# Nanobody side chains against the helices of HpaR

A protein surface that mixes charged and greasy side chains poses a chemical problem: a binder has to cover the hydrocarbon without burying polar groups that then lack a partner. The target here was HpaR, the homoprotocatechuate degradation operon regulator from Alphaproteobacteria, whose helices offered such a mixture to a nanobody. All structures and outcomes were computed, so every statement about binding is a prediction, with no measured affinity behind it.

Target sequence: MSQTDRSHQPDRPAQPPIRRTSRSLPISLLRARETVMGPIREMLAESGINEQKWRVLRVLDEEGPMEQTALARRACLLLSSLTRILKTMEGEGLLLRTPDRADRRKSIVSVTEKGRNLIHTHLPQAEQIFQRLQARYGVEKMERLLDLLEELHGFDP

Starting nanobody: QVQLQESGGGSVQAGGSLRLSCVASGSIESFFRVDWYRQAPGKQRELVAGINEGGGTSYGDFVKGRFTISRDNAKNTVYLQMDSLKPEDTAVYYCAAVESGYLFFFKLYWGHGTQVTVSS

Structure prediction before any mutation:
């Protein structure tokens, strides 16, 4: 006596096999991210910067100076990765690190004019990449996706 | 939706000056930055100058102190004062307002552009 009968739909024409990997949330997010970021990485590589440096500069440019641990969270980077990247970027003159006046054990990171100009020099090209993605994917579909991603980000599992 | 309109372009002789204006239909205080870009025929747009919400400014390397960006929030306007103009400055000049909140992507609101022509 069987208590489950959900292995197949017997009365319908055969459907294509279900792709379980394509329905995995972590894998789906990874694949979608790679699709979106590919053209951005190509743009950045032509100018000698990488995605991680771009993220750091974008956060500092938009949100202003902040403590290093907060910057890691806002740029979606592991703190250990950020520490290495900041040393390189400071040597390149793209940002500065200074001690926090209230707690000298903390470092405040701020973008320089050179770092800000690096971002804004690329903004027109980055916008064209986004506009092409949005137009081909669909504006309304993109906005629904962004809403769902914001909801998921705020989710407390 | 914000709309931007540039004005103040025209033709001048080398060494002359022009003042460009960018007037917004919505409040420019809602954008963290307004930039001026320029585009010569067959070239990509390049950053000329930018001004943050708090008034901090930055300039492209080729400017070398010749241009000054400023803003008047009461008139909802950003200005680009261009002095010591050179024939190489000939281009269409665009203002762009930069919307915040996009870590990897961002949205720019572009004006229609204003032509600047500098004769030798």
């Amino acid at each position: 006596m069987s208590q489950t009968d959900r292995s197949h739909q017997p009365d319908r024409p055969a459907q294509p096999p279900i792709r379980r990997t394509s329905r995995s949330l972590p894998i789906s997010l990874l694949r979608a991210r790679e699709t979106v970021m590919g053209p951005i990485r190509e743009m950045l590589a032509e100018s000698g910067i990488n995605e991680q440096k771009w993220r750091v500069l974008r956060v500092l440019d938009e949100e202003g100076p902040m403590e290093q641990t907060a910057l890691a969270r806002r740029a979606c980077l592991l703190l250990s990765s950020l520490t290495r990247i900041l040393k390189t970027m400071e040597g390149e003159g793209l940002l500065l690190r200074t001690p926090d006046r209230a707690d000298r054990r903390k470092s405040i990171v701020s973008v320089t004019e050179k770092g800000r100009n690096l971002i804004h020099t690329h903004l027109p090209q980055a916008e064209q990449i986004f506009q092409r993605l949005q137009a081909r994917y669909g504006v309304e579909k993109m906005e629904r996706l962004l809403d769902l991603l914001e909801e998921l980000h705020g989710f407390d599992p | 939706q914000v709309q931007l309109q540039e004005s103040g372009g025209g033709s001048v002789q080398a060494g002359g000056s022009l003042r460009l204006s960018c007037v917004a239909s919505g409040s420019i205080e809602s954008f963290f930055r307004v930039d001026w870009y320029r585009q010569a025929p067959g070239k990509q747009r390049e950053l000329v100058a930018g001004i943050n919400e708090g008034g901090g400014t930055s300039y492209g390397d080729f400017v070398k102190g010749r241009f000054t960006i400023s803003r008047d929030n009461a008139k909802n306007t950003v200005y680009l004062q261009m002095d010591s103009l050179k024939p190489e400055d000939t281009a269409v000049y665009y203002c762009a307002a930069v919307e915040s909140g996009y870590l990897f992507f961002f949205k720019l609101y572009w004006g229609h552009g204003t032509q600047v022509t500098v004769s030798s």

Residues are numbered sequentially along each chain, not by an antibody scheme. Every swap was made in the nanobody, and each variant was compared with its parent, the best design up to that point.

## CDR3 and its neighbouring loops

Leu103Tyr was predicted to be deleterious. This CDR3 leucine had only grazed the target's Trp54, Arg55, Arg58, Val59 and Arg74. The tyrosine made no steady contact and the nanobody docked differently, perhaps because the larger ring did not suit the original arrangement.

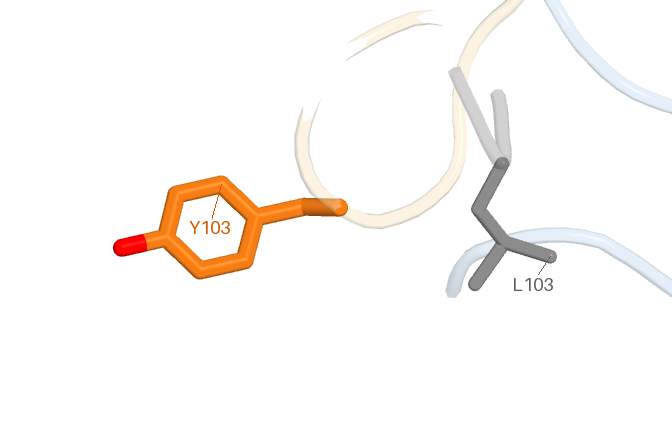
Leu103Tyr, with the old binder laid onto the new pose and no target residue near enough to draw; close-ups show old side chains in gray, new ones in orange and target residues in blue. The close-ups each come from a single predicted structure, whose polar contacts are dashed; the text counts only contacts that most of the models share.

With Gly54Asn/Leu103Tyr, the modelled interface deteriorated sharply. The nanobody's Gly54, in CDR2, had no steady contact to lose, yet no reliable pose emerged. The contacts did not explain why the pair fared so poorly.

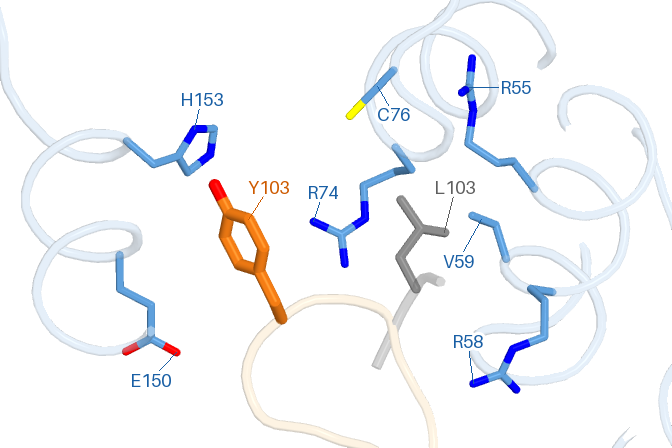
Leu103Tyr laid onto the parent's pose, near the target's Arg55, Arg58, Val59 and Arg74.

Leu108Phe was predicted to be very harmful. Near the end of CDR3, the leucine had rested against the target's Leu123 and Glu127, whereas the variant could not be placed with confidence. A flat, rigid ring may fit poorly where a smaller branched chain lay against the helix.

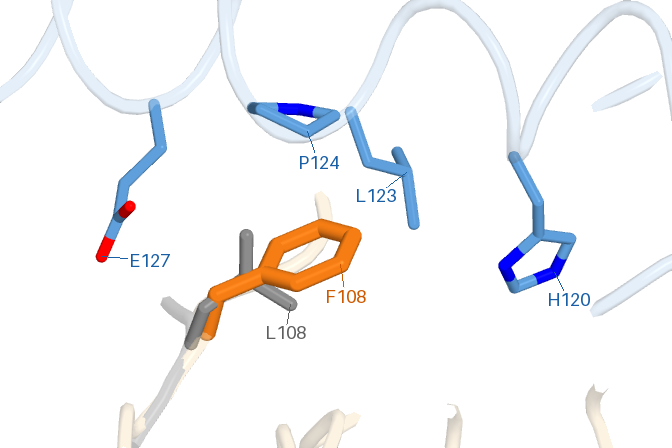
Leu108Phe laid onto the parent's pose, beside the target's Leu123, Pro124 and Glu127.

Phe32Glu, in CDR1, was predicted to be strongly deleterious. The phenylalanine had lain against the target's Asp61, Glu62 and His120; with glutamate, the docking became uncertain. The swap removed a broad packing surface and brought negative charge toward acidic residues, a likely source of repulsion.

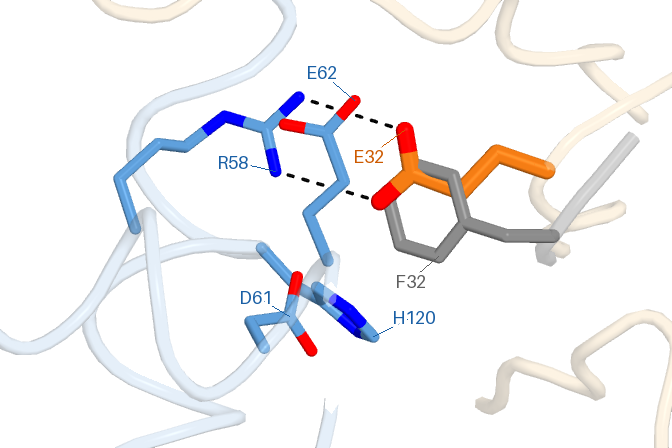
Phe32Glu with the target's Arg58, Asp61, Glu62 and His120.

Phe106Pro improved the modelled interface greatly. Proline kept this CDR3 position's packing against the target's Leu123, Ala126 and Glu127, while giving up Arg58. Nearby, the backbone of the nanobody's Leu103 gained hydrogen bonds to the target's Trp54 and Arg58, and its Phe104 reached the target's Glu51. Proline restricts backbone rotation and takes little room, so it may have helped the loop settle into this fit. This variant became the parent.

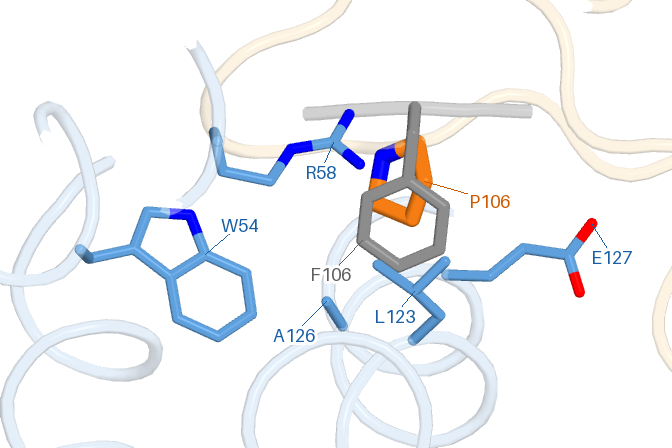
Phe106Pro among the target's Trp54, Arg58, Leu123, Ala126 and Glu127.

## The hydrophobic patch and the flanks of the site

Phe32Gly/Phe105Leu was predicted to be highly harmful. Glycine lost the CDR1 ring's contacts with the target's Asp61, Glu62 and His120. In CDR3, Phe105 had covered a hydrophobic patch formed by the target's Val36, Ile40 and Phe130, of which leucine reached only Phe130. The nanobody's Leu103 picked up the target's Val59, but both swaps shed packing, and either could have driven the decline.

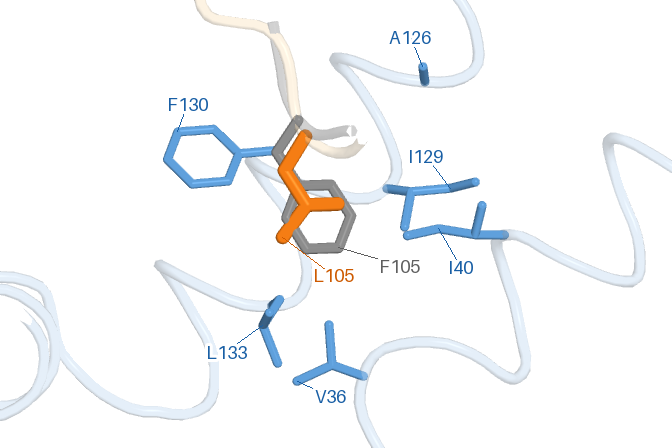
Phe105Leu beside target residues including Val36, Ile40 and Phe130.

Glu53Arg/Gly54Asn was predicted to be neutral. Neither CDR2 position touched the target steadily, before or after, which probably explains why even a charge reversal mattered little. The parent was retained.

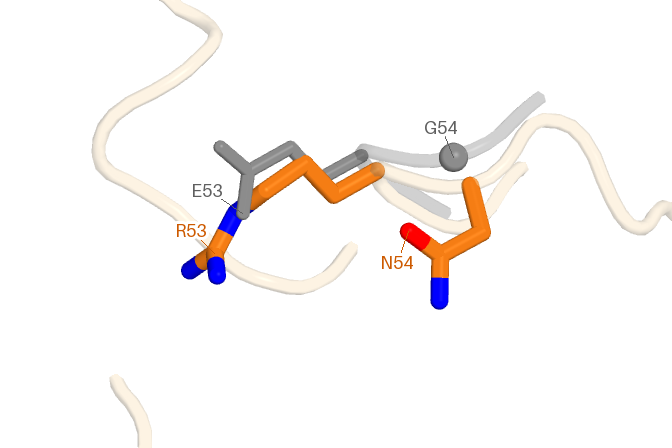
Glu53Arg/Gly54Asn, with no target residue close enough to be drawn.

Leu108Phe, now on the Pro106 parent, again made the modelled interface deteriorate severely. Leucine's packing against the target's Leu123 and Glu127 gave way to an unreliable pose. The altered loop had apparently made no room for a ring here.

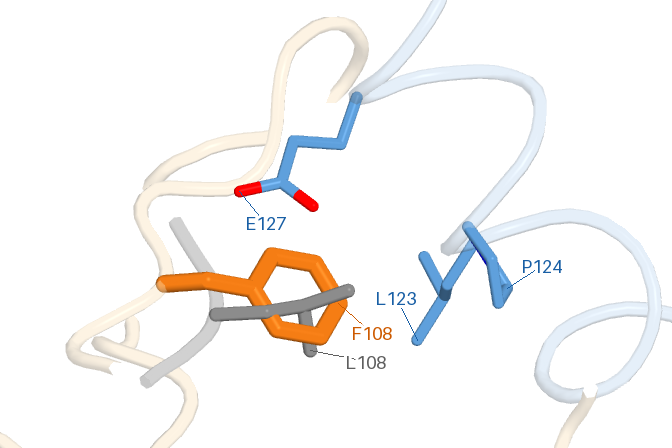
Leu108Phe with the target's Leu123, Pro124 and Glu127.

## Around the target's His120 and acidic edge

Asp35Glu was predicted to be strongly deleterious. Both acids, at the end of CDR1, packed against the target's His120 and hydrogen-bonded to it. Elsewhere, however, the nanobody's Leu47 lost contact with the target's Asn117, and the backbone of its Tyr59 lost a hydrogen bond to the target's Glu113. One extra methylene may have preserved the local bond at the price of displacing the neighbouring surface.

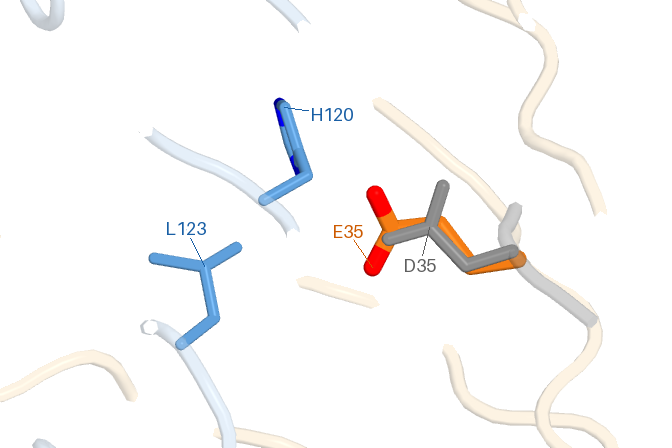
Asp35Glu beside the target's His120 and Leu123.

For Phe32Tyr/Leu108Phe, the modelled interface deteriorated drastically. The parent's Phe32 had touched the target's Asp61, Glu62 and His120, and its Leu108 the target's Leu123 and Glu127; the variant had no dependable pose. Leu108Phe had done as much alone, so this revealed little about the tyrosine.

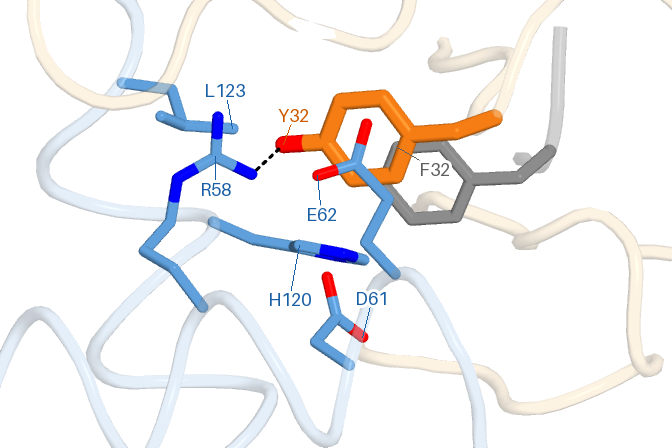
Phe32Tyr near the target's Arg58, Asp61, Glu62 and His120.

Gly101Ala was predicted to be harmful. The backbone of this CDR3 glycine had hydrogen-bonded to the target's Glu62, which alanine merely brushed. Glycine allows close approaches and unusual backbone angles, and a methyl group may have interfered with either.

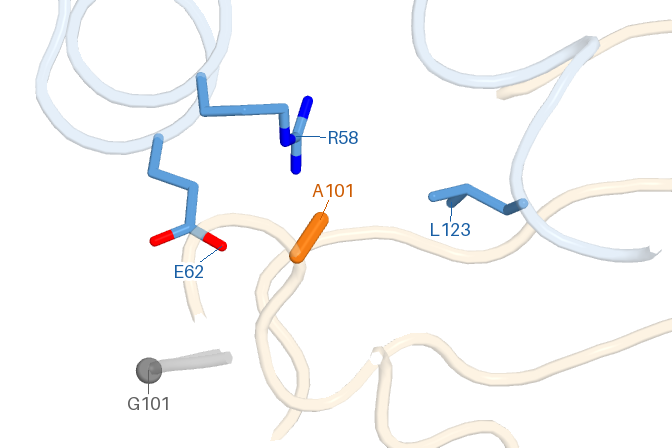
Gly101Ala, with the old binder laid onto the new pose, near the target's Arg58, Glu62 and Leu123.

Asp35Lys/Phe104Arg was predicted to be severely deleterious. The nanobody's Asp35 had bonded to the target's His120, and its Phe104 had nestled among the target's Met37, Glu51, Trp54 and Arg55. With both replaced by long cations, no convincing pose remained. Lysine cannot accept a hydrogen bond as aspartate does, and arginine would put charge in a partly greasy spot beside Arg55, but the two effects could not be separated.

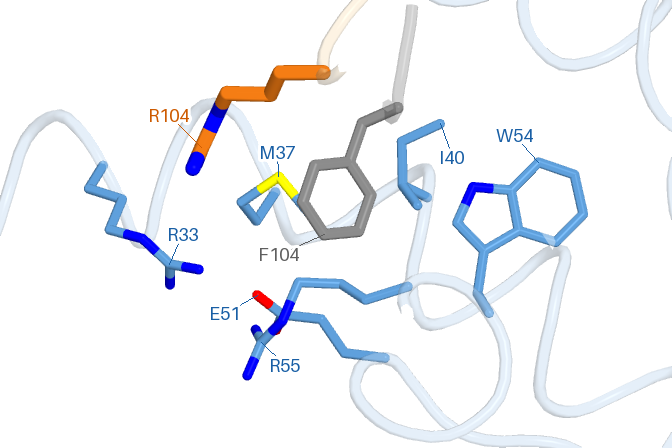
Phe104Arg laid onto the parent's pose, near the target's Met37, Ile40, Glu51, Trp54 and Arg55.

Phe32Tyr/Tyr102Gly was predicted to be beneficial. Tyr32 still packed against the target's Asp61 and Glu62, no longer against His120, and added a hydrogen bond to Asp61. In CDR3, position 102 traded a backbone hydrogen bond to the target's Arg58 for a glancing contact, while the nanobody's Phe104 gained the target's Ile40. A hydroxyl suits an acidic neighbour, and glycine may have relaxed the loop, though neither swap was tested alone. Both were carried forward in the new parent.

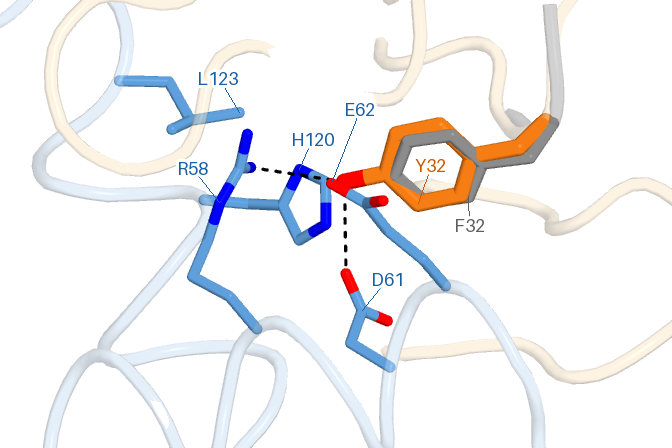
Phe32Tyr with the target's Arg58, Asp61, Glu62, His120 and Leu123.

With Asp35Tyr/Leu103Ile, the modelled interface deteriorated. Tyr35 packed against the target's His120 and Leu123 but lacked aspartate's hydrogen bond to His120. Ile103 kept leucine's backbone bonds to the target's Trp54 and Arg58 and its packing on Arg55, adding packing on Arg58. The nanobody's Thr57 and Ser58 gained bonds to the target's Arg116 and His120, respectively, while its Tyr32 lost Asp61 and Glu62. This suggested a shift in seating that cost more than it gained.

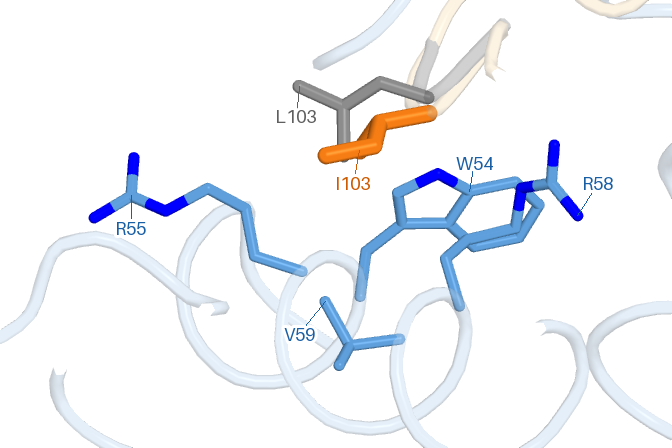
Leu103Ile beside the target's Trp54, Arg55, Arg58 and Val59.

Arg33Leu/Leu103Glu was predicted to be very harmful. The nanobody's Arg33, in CDR1, had packed against and hydrogen-bonded to the target's His120, despite the like charge of the target's Arg116 nearby. Leu103 had lain against the target's Arg55, its backbone bonded to Trp54 and Arg58. Relieving a repulsion and offering an acid to arginines might seem attractive, yet the variant yielded no trustworthy pose, and either swap could have been responsible.

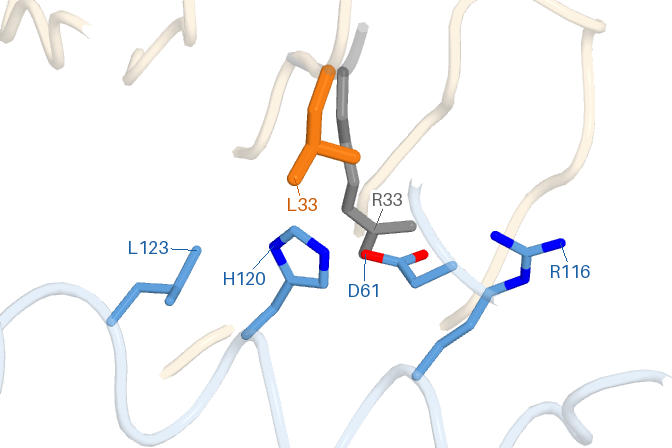
Arg33Leu laid onto the parent's pose, near the target's Asp61, Arg116, His120 and Leu123.

## CDR3 along the target's Leu123 to Phe130

Leu108Trp caused a large deterioration of the modelled interface. Leucine had packed against the target's Leu123 and Glu127, with a backbone hydrogen bond to Glu127, whereas tryptophan left the docking unresolved. As with phenylalanine, aromatic bulk was the likely difficulty.

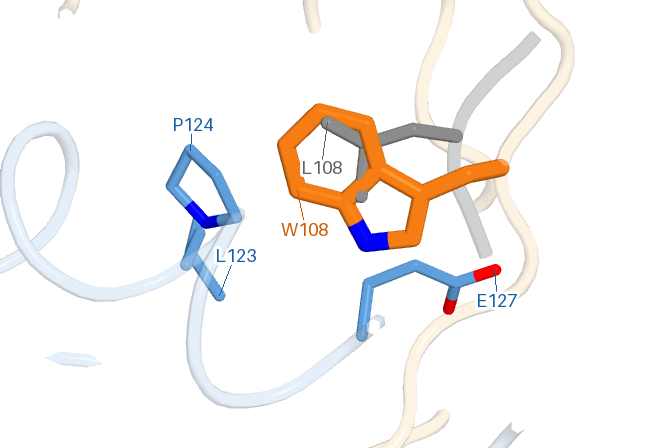
Leu108Trp with the target's Leu123, Pro124 and Glu127.

Lys107Ile was predicted to be harmless, though without benefit, and was not kept. Lysine had only skimmed the target's Glu127, and isoleucine made no steady contact. The neighbouring Leu108 lost its backbone bond to Glu127, apparently at little cost.

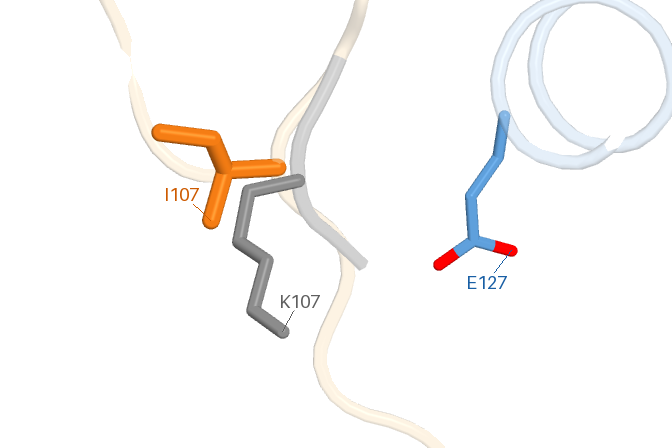
Lys107Ile near the target's Glu127.

Phe105Tyr was predicted to be deleterious. The ring kept the target's Ile40 and Phe130 but exchanged Val36 for Trp54. The nanobody's Phe104 gained the target's Phe130 and a backbone bond to Arg58. Meanwhile, its Asn52 lost hydrogen bonds to the target's Asp61 and leaned on Arg116, and its Val98 left the target's Leu123. A hydroxyl is costly to bury among nonpolar groups and may have pushed the loop aside.

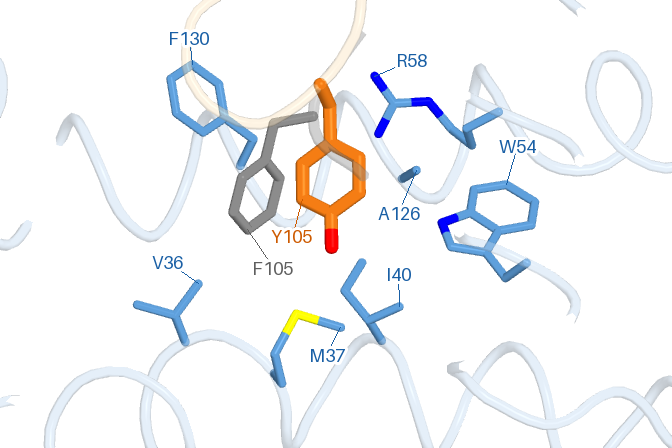
Phe105Tyr among target residues including Val36, Ile40, Trp54 and Phe130.

## The interface as a whole

The best design carried Phe32Tyr/Tyr102Gly/Phe106Pro. Its interface was modelled with confidence and was greatly improved over the start.

Final nanobody: QVQLQESGGGSVQAGGSLRLSCVASGSIESFYRVDWYRQAPGKQRELVAGINEGGGTSYGDFVKGRFTISRDNAKNTVYLQMDSLKPEDTAVYYCAAVESGGLFFPKLYWGHGTQVTVSS

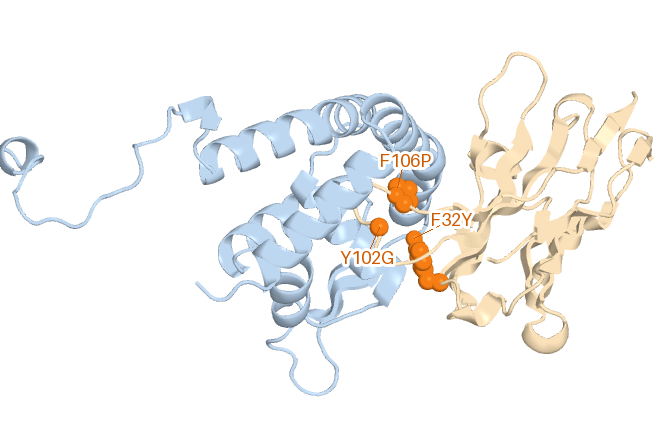
The final complex, with the target in pale blue, the nanobody in pale orange and side chains that differ from the start as orange spheres.

The predictions favored a CDR3 with Phe104 and Phe105 covering the target's Val36, Met37, Ile40, Trp54 and Phe130, and with compact Pro106 and Leu108 along its Leu123 and Glu127. They also favored glycine at binder position 101 and leucine at 103, where the backbone made the hydrogen bonds. In CDR1, they preferred a ring at 32 beside the target's Asp61 and Glu62, with tyrosine doing best when accompanied by Gly102. The short Asp35 and Arg33 held the target's His120, supported by framework and CDR2 contacts along the same stretch.

Binder positions 53, 54 and 107 offered no predicted gain in the swaps tried. The models argued against aromatic bulk at 108, tyrosine at 103 or 105, an acid at 32, and any lengthening of Asp35 or Gly101.